# Side-chain preferences of a nanobody directed against an archaeal glutaredoxin

The target was glutaredoxin from Candidatus Woesearchaeota.

Target sequence: MTLITLYTTKGCTKCPAAKKLCREVAEETGSGYEEVDLEEHMIEALQRQIASAPTIVINREVAFRSVVPTKQELMSKIKELSR

Starting nanobody, numbered sequentially along the chain: DVQLVESGGGLVQAGGSLRLSCAASGFTFRDYQMYWGRQAPGKGREWVSGIGRSGSITAYASSVKGRFTISRDNAKNTLYLQMNNLKPEDTALYYCVKFRLDDDDDDDDDGGFGYWGQGTQVTVSS

The two are predicted to dock like this:
């Protein structure tokens, strides 16, 4: 039931690495995965207080802003937030 | 050094119009999404409008949609907000906001909330 949402935009040099990490972790944890383009979804992103990339949201909680975590950090955060 | 200098605020009667400008420097303006935010006295920050890099994609908070128009001029490194049919509840300090692409600006404590300018005051009297 865990969903990983990765907010990205064009010109984001760390976003390719974030995409690879989130896809790998989603597969390994059985989590859902989606990517949201910040330009196309500006108001939604701003209402969640997201004005940076990459930003990782787990379910409805912003977990990582302007950073690509380690795999262990991301997996640990998923466990914490999925209960 | 990123600098965002807002101007065009002032005192206006309800129903009136103002045009805000934001002069941007210290970064490649055309490569960044830009936003307007505001903060009324005693309240938290509120997002007002956003605009994509080319200016073709725009978004508005429901409270201002149909009344406010965001635009940009990439040749002049300037962001604009045209505010029409102003209401007393639009009274706030208005900020130009730069999207953050994980730059190395370590002294910025925005926590991923973007880089905010100093603001320009808009006061709408009834």
């Amino acid at each position: 039931m865990t969903l990983i949402t990765l907010y990205t935009t064009k010109g984001c040099t760390k976003c390719p690495a974030a995409k690879k990490l989130c896809r790998e972790v989603a597969e390994e944890t059985g989590s859902g995965y989606e990517e949201v383009d910040l330009e196309e979804h500006m108001i939604e992103a701003l209402q969640r207080q997201i004005a940076s990339a990459p930003t990782i949201v787990i379910n409805r909680e912003v977990a990582f802003r302007s950073v690509v975590p380690t795999k262990q950090e991301l997996m640990s955060k998923i466990k914490e937030l999925s209960r | 050094d990123v600098q965002l200098v807002e101007s065009g605020g002032g005192l206006v009667q309800a129903g009136g119009s103002l045009r805000l400008s934001c002069a941007a420097s210290g970064f490649t303006f055309r490569d960044y999404q830009m936003y307007w935010g505001r903060q009324a006295p005693g309240k938290g920050r509120e997002w007002v409008s956003g605009i994509g890099r080319s200016g073709s994609i725009t978004a508005y908070a429901s409270s201002v949609k149909g009344r406010f128009t965001i635009s940009r001029d990439n040749a002049k490194n300037t962001l604009y907000l045209q505010m029409n049919n102003l209401k007393p509840e639009d009274t706030a300090l208005y900020y130009c906001v730069k999207f953050r692409l994980d730059d190395d600006d370590d002294d910025d404590d925005d926590g991923g909330f973007g880089y905010w300018g100093q603001g320009t005051q808009v006061t709408v009297s009834s």

None of these binders was made or assayed, and all structures and effects on binding are predictions.

## 1. G52R

The CDR2 mutation G52R decreased predicted affinity. Gly52 had only grazed the target, whereas arginine packed against target Met42 and hydrogen-bonded to the backbone of Glu39 and Glu40. However, binder Gln33 and Arg53 lost hydrogen bonds to target Thr9 and Glu39, respectively, suggesting that the larger residue disturbed its neighbors.

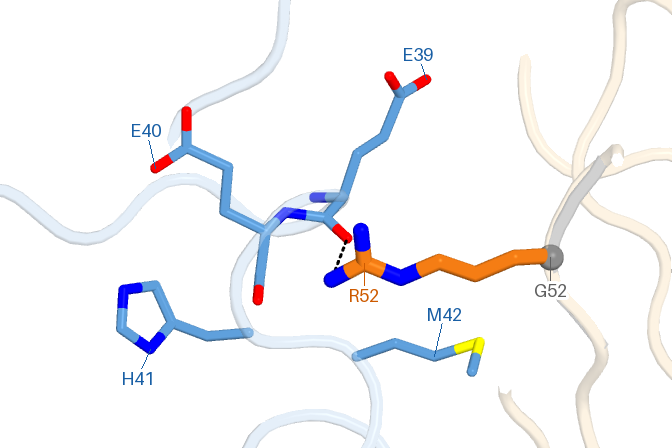
G52R near target Glu39, Glu40 and Met42, with the old binder laid onto the new pose (old side chain gray, new orange, target blue). Dashes in these pictures mark polar contacts in a single prediction; the text goes by what most predictions agree on, which may be fewer bonds.

## 2. L101I

In CDR3, L101I was predicted to be neutral and was not retained. Both isomers packed against target Cys12, and isoleucine exchanged contact with Gly11 for contact with Thr9, apparently an even trade.

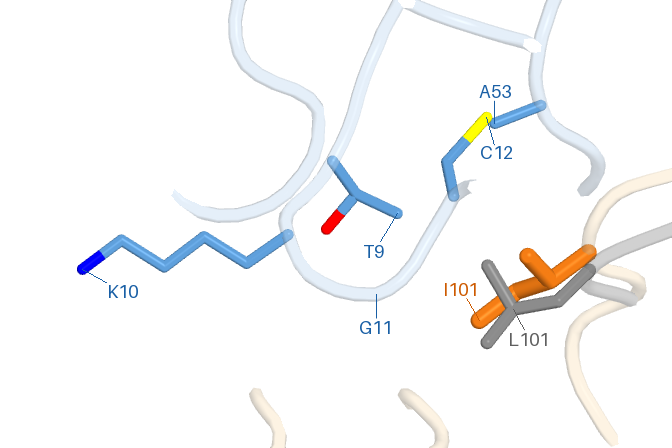
L101I beside target Thr9, Gly11 and Cys12.

## 3. A59I

A59I, in CDR2, left predicted affinity essentially unchanged and was set aside. Alanine already rested on the target's helical Met42 and Ile43, and isoleucine also reached Leu46. Loss of the hydrogen bond from binder Gln33 to target Thr9 may have offset this added hydrophobic contact.

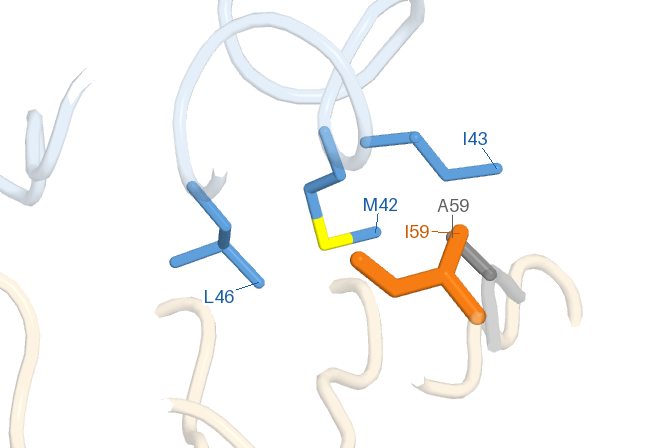
A59I with target Met42, Ile43 and Leu46.

## 4. R53H

The CDR2 mutation R53H brought a large predicted loss, and the complex could not be modelled reliably. Arg53 had formed a salt bridge with target Glu39 while packing against the like-charged Lys10. Histidine, shorter and mostly uncharged, probably could not maintain that bridge.

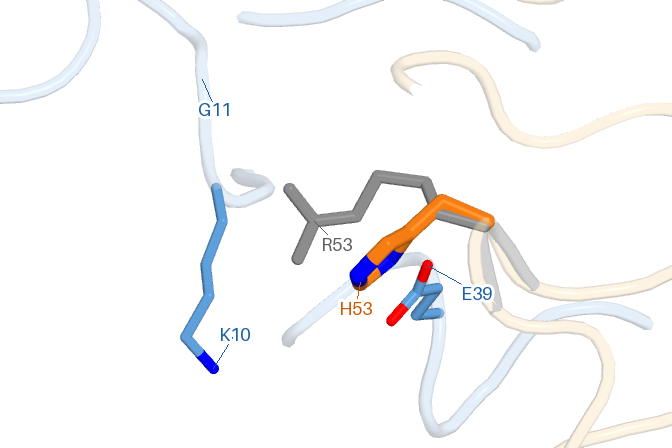
R53H laid onto the earlier pose, near target Lys10 and Glu39.

## 5. F113D

F113D, in CDR3, was computed to be favorable and became the parent sequence. Phenylalanine had packed against target Gln49 and Arg65. Aspartate formed a salt bridge with Arg65, packed against Ile50 and Ala51, and hydrogen-bonded to the Ser52 side chain and the backbone of Ala51 and Ser52. A small carboxylate appeared to suit this cluster of hydrogen-bond donors better than an aromatic ring.

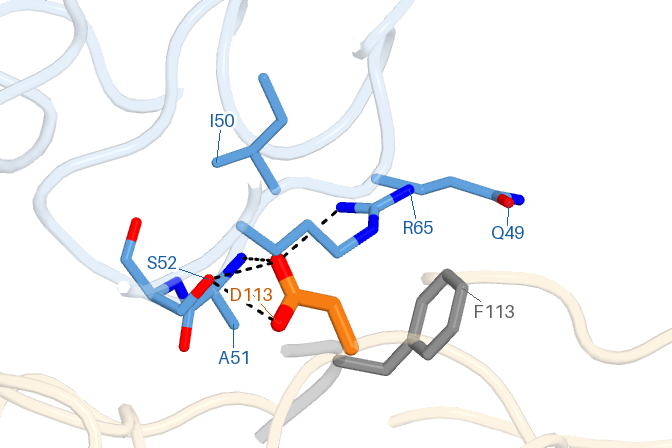
F113D among target Gln49, Ile50, Ala51, Ser52 and Arg65.

## 6. A59G, F99H and D113E

Together, A59G, F99H and D113E were predicted to be strongly deleterious. Gly59 gave up most of alanine's packing on the target helix. In CDR3, His99 hydrogen-bonded to the target Ala51 backbone but lost phenylalanine's packing on Ala51, Ser52 and Ala53. The longer Glu113 still touched target Arg65, without aspartate's salt bridge or hydrogen bonds. Binder Arg100 also lost its backbone pairing with target Ala51 and Ala53. No single mutation could be assigned the blame.

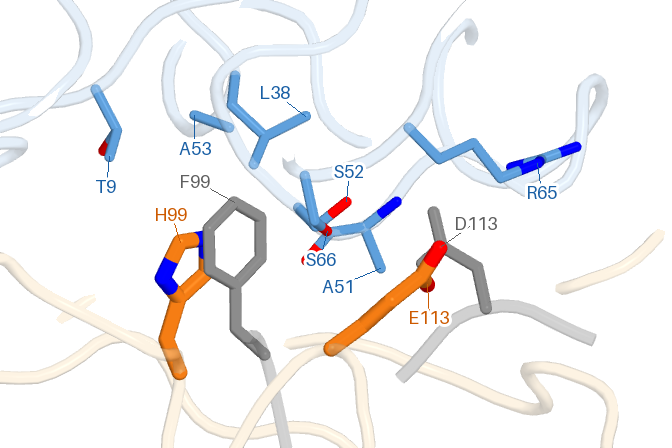
F99H and D113E with target Thr9, Leu38, Ala51, Ser52, Ala53 and Arg65.

## 7. K98W

Predicted affinity fell sharply with K98W in CDR3. Lysine had scarcely reached target Ala51, and tryptophan made no stable target contact. Despite new contacts elsewhere, binder Phe99 withdrew from target Thr9 and Ala53, and Arg100 lost its backbone bond to Ala51. The bulky indole may therefore have acted indirectly, by displacing the loop.

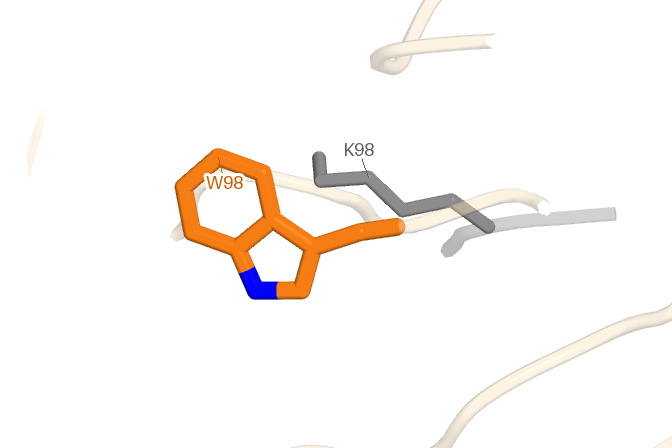
K98W, with no target residue close enough to be drawn.

## 8. G50F, G52Y and F99N

The combination of G50F, G52Y and F99N was computed to be highly unfavorable and yielded no dependable binding geometry. Both CDR2 glycines had lain near target Met42, where aromatic rings may not have fitted. Asparagine also removed the ring that had packed against target Leu38 and Ala51. These effects could not be separated.

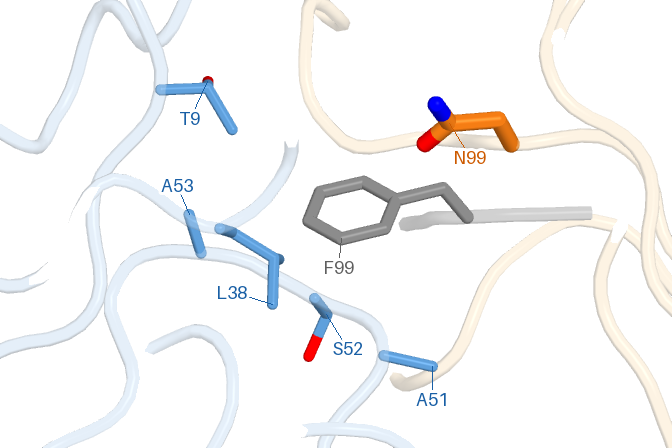
F99N with target Thr9, Leu38, Ala51, Ser52 and Ala53.

## 9. Y35R, R53Q and D113S

A mutant carrying Y35R, R53Q and D113S was far inferior by the score, and its placement on the target was uncertain. It put a charge where Tyr35 of CDR1 had packed against the nonpolar target residues Leu46 and Ala51, and removed the binder's salt-bridge partners for Glu39 and Arg65. Any of these changes could have contributed.

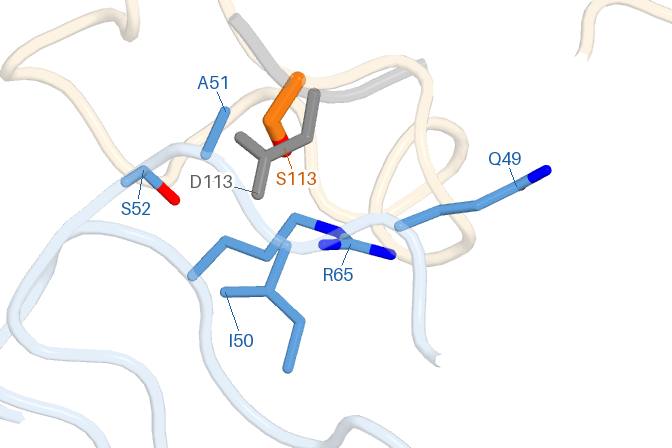
D113S laid onto the earlier pose, near target Ala51, Ser52 and Arg65.

## 10. K98W, D103Q and G114M

Combining K98W, D103Q and G114M in CDR3 produced a large predicted loss, with no trustworthy model of the complex. The original residues had only skirted the target, Lys98 and Gly114 near Ala51, and Asp103 near Lys14 and Ser66. Because K98W alone had been strongly deleterious in prediction, this mutant revealed little about the other mutations.

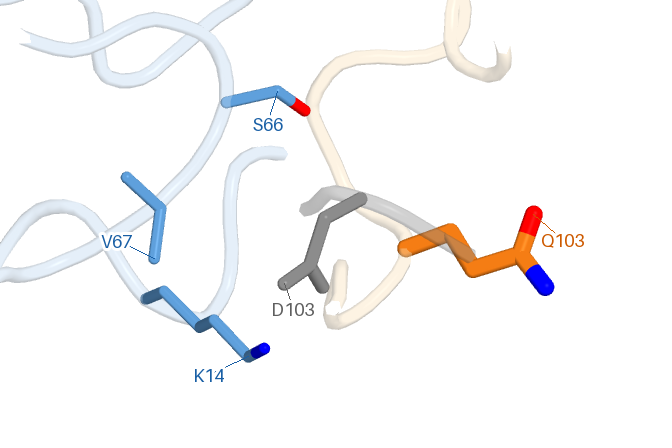
D103Q laid onto the earlier pose, near target Lys14, Ser66 and Val67.

## 11. I51V

The CDR2 mutation I51V was computed to be neutral, and the parent sequence was kept. Both side chains made only marginal contact with target Met42, consistent with a minor role at the interface.

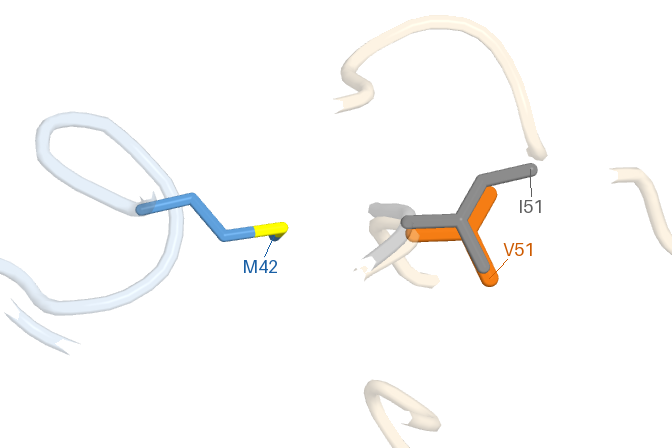
I51V near target Met42.

## 12. F99L

F99L increased predicted affinity and was carried forward. Leucine kept the packing on target Ala51 and Ser52 but relinquished Thr9, Leu38 and Ala53. Meanwhile, binder Gln33 reached target Leu38, and Asp103 paired its backbone with that of target Ser66, although Leu101 left Cys12. The benefit may have come from this resettling around a smaller hydrophobic residue.

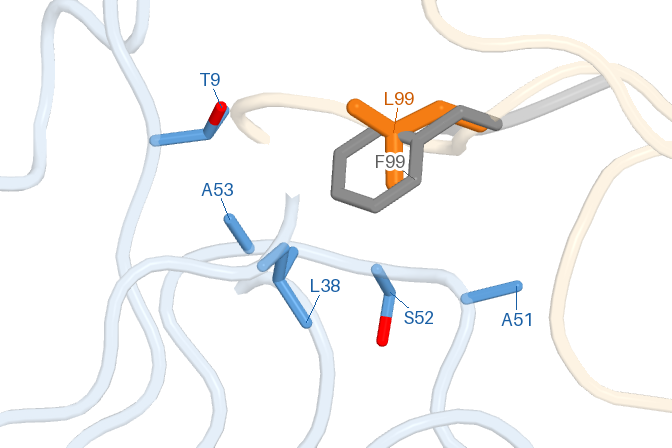
F99L with target Thr9, Leu38, Ala51, Ser52 and Ala53.

## 13. Y32E, L99F and L101I

Introducing Y32E, L99F and L101I greatly decreased predicted affinity. Phe99 recovered its earlier packing, Ile101 lay against target Thr9 and Cys12 where leucine had touched Ala53, and binder Gln33 lost contact with target Leu38. Neither tyrosine nor glutamate at CDR1 position 32 engaged the target steadily. The contacts did not explain so large a decline.

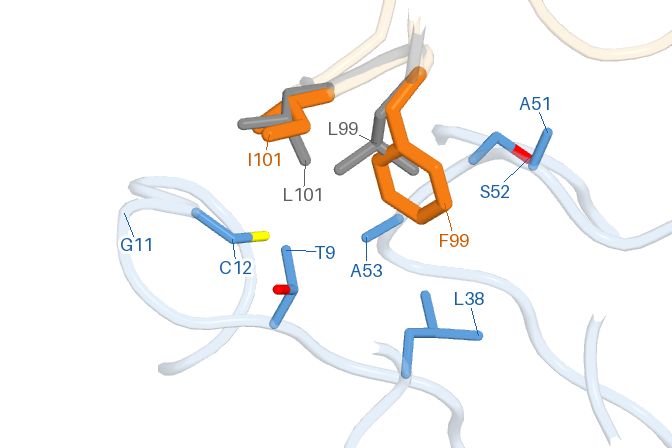
L99F and L101I with target Thr9, Cys12, Leu38, Ala51, Ser52 and Ala53.

## 14. Y35I, D103Q and D104Q

Y35I, D103Q and D104Q were jointly predicted to be deleterious. Ile35 retained tyrosine's contact with target Leu46 but not with Ala51. In CDR3, Gln103 preserved the backbone hydrogen bonding to target Ser66 but no longer packed against it, and Gln104 lacked aspartate's salt bridge with target Lys14. Both reduced packing and lost charge pairing were plausible causes.

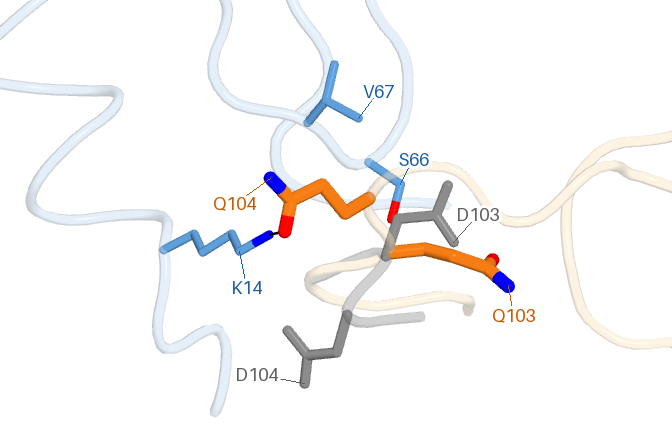
D103Q and D104Q near target Lys14, Ser66 and Val67.

## 15. Q33M, L99F and L101I

With Q33M, L99F and L101I came a predicted gain, and this mutant became the parent sequence. In CDR1, methionine gave up glutamine's hydrogen bonds to target Thr9 and Glu39, kept the packing on Leu38 and Glu39, and added Met42. Phe99 now lay against target Leu38, Leu46 and Ala51, while Ile101 moved from Ala53 to Thr9 and Cys12. Binder Trp47 and Ile57 also gained contacts along the target helix, suggesting a more continuous hydrophobic interface. L99F and L101I had fared very differently alongside Y32E, which pointed to the importance of the accompanying CDR1 residues, but Q33M was never examined alone.

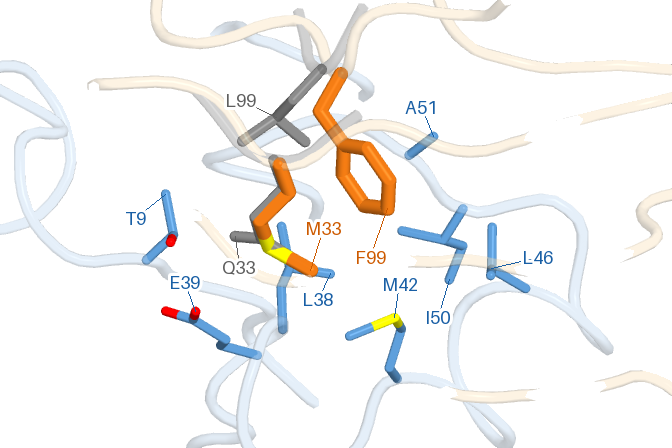
Q33M and L99F with target Leu38, Glu39, Met42, Leu46 and Ala51.

## 16. R100Q

Predicted affinity was little affected by R100Q in CDR3, which was not adopted. Glutamine, like arginine, packed against target Ser52 and paired its backbone with Ala51 and Ala53. This position appeared to contribute through its main chain rather than its charge.

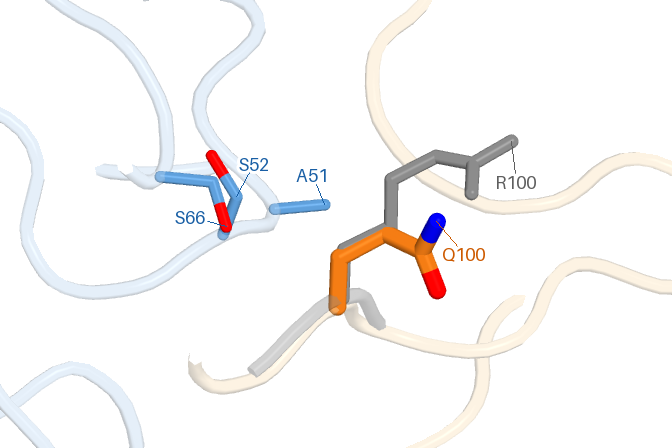
R100Q near target Ala51, Ser52 and Ser66.

## Final design and requirements of the target

The best design was mutant 15, which differed from the starting nanobody by Q33M, L101I and F113D. Its predicted affinity was far higher, and its interface was modelled with confidence.

Final sequence: DVQLVESGGGLVQAGGSLRLSCAASGFTFRDYMMYWGRQAPGKGREWVSGIGRSGSITAYASSVKGRFTISRDNAKNTLYLQMNNLKPEDTALYYCVKFRIDDDDDDDDDGGDGYWGQGTQVTVSS

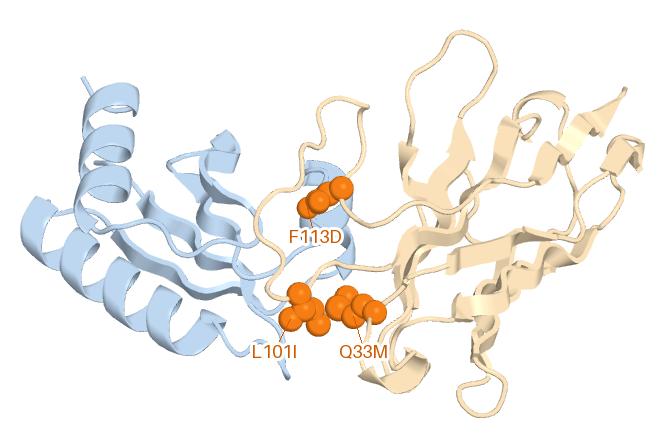
The final complex, with the target pale blue, the binder pale orange and the altered side chains as orange spheres.

The predictions favored hydrophobic coverage of target Leu38, Met42, Ile43, Leu46 and Ala51, supplied by binder Met33, Tyr35, Trp47, Ile57, Ala59 and Phe99. Leucine or phenylalanine served at position 99, depending on the surrounding residues, and leucine or isoleucine at position 101.

Around this patch, the predictions favored complementary charges, with Arg53 opposite target Glu39 and a short acidic residue, Asp113, opposite Arg65 and Ser52. CDR3 was further held by backbone bonds from position 100 to target Ala51 and Ala53 and from Asp103 to Ser66. Asp102, which was never mutated, hydrogen-bonded to target Thr13 and Lys14.

The clearest changes to avoid were arginine in place of Gly52, histidine in place of Arg53 and tryptophan in place of Lys98. Polar residues at position 99, replacements of Tyr35 or Asp113, and neutralization of Asp104 were also disfavored, though only in combination with other mutations.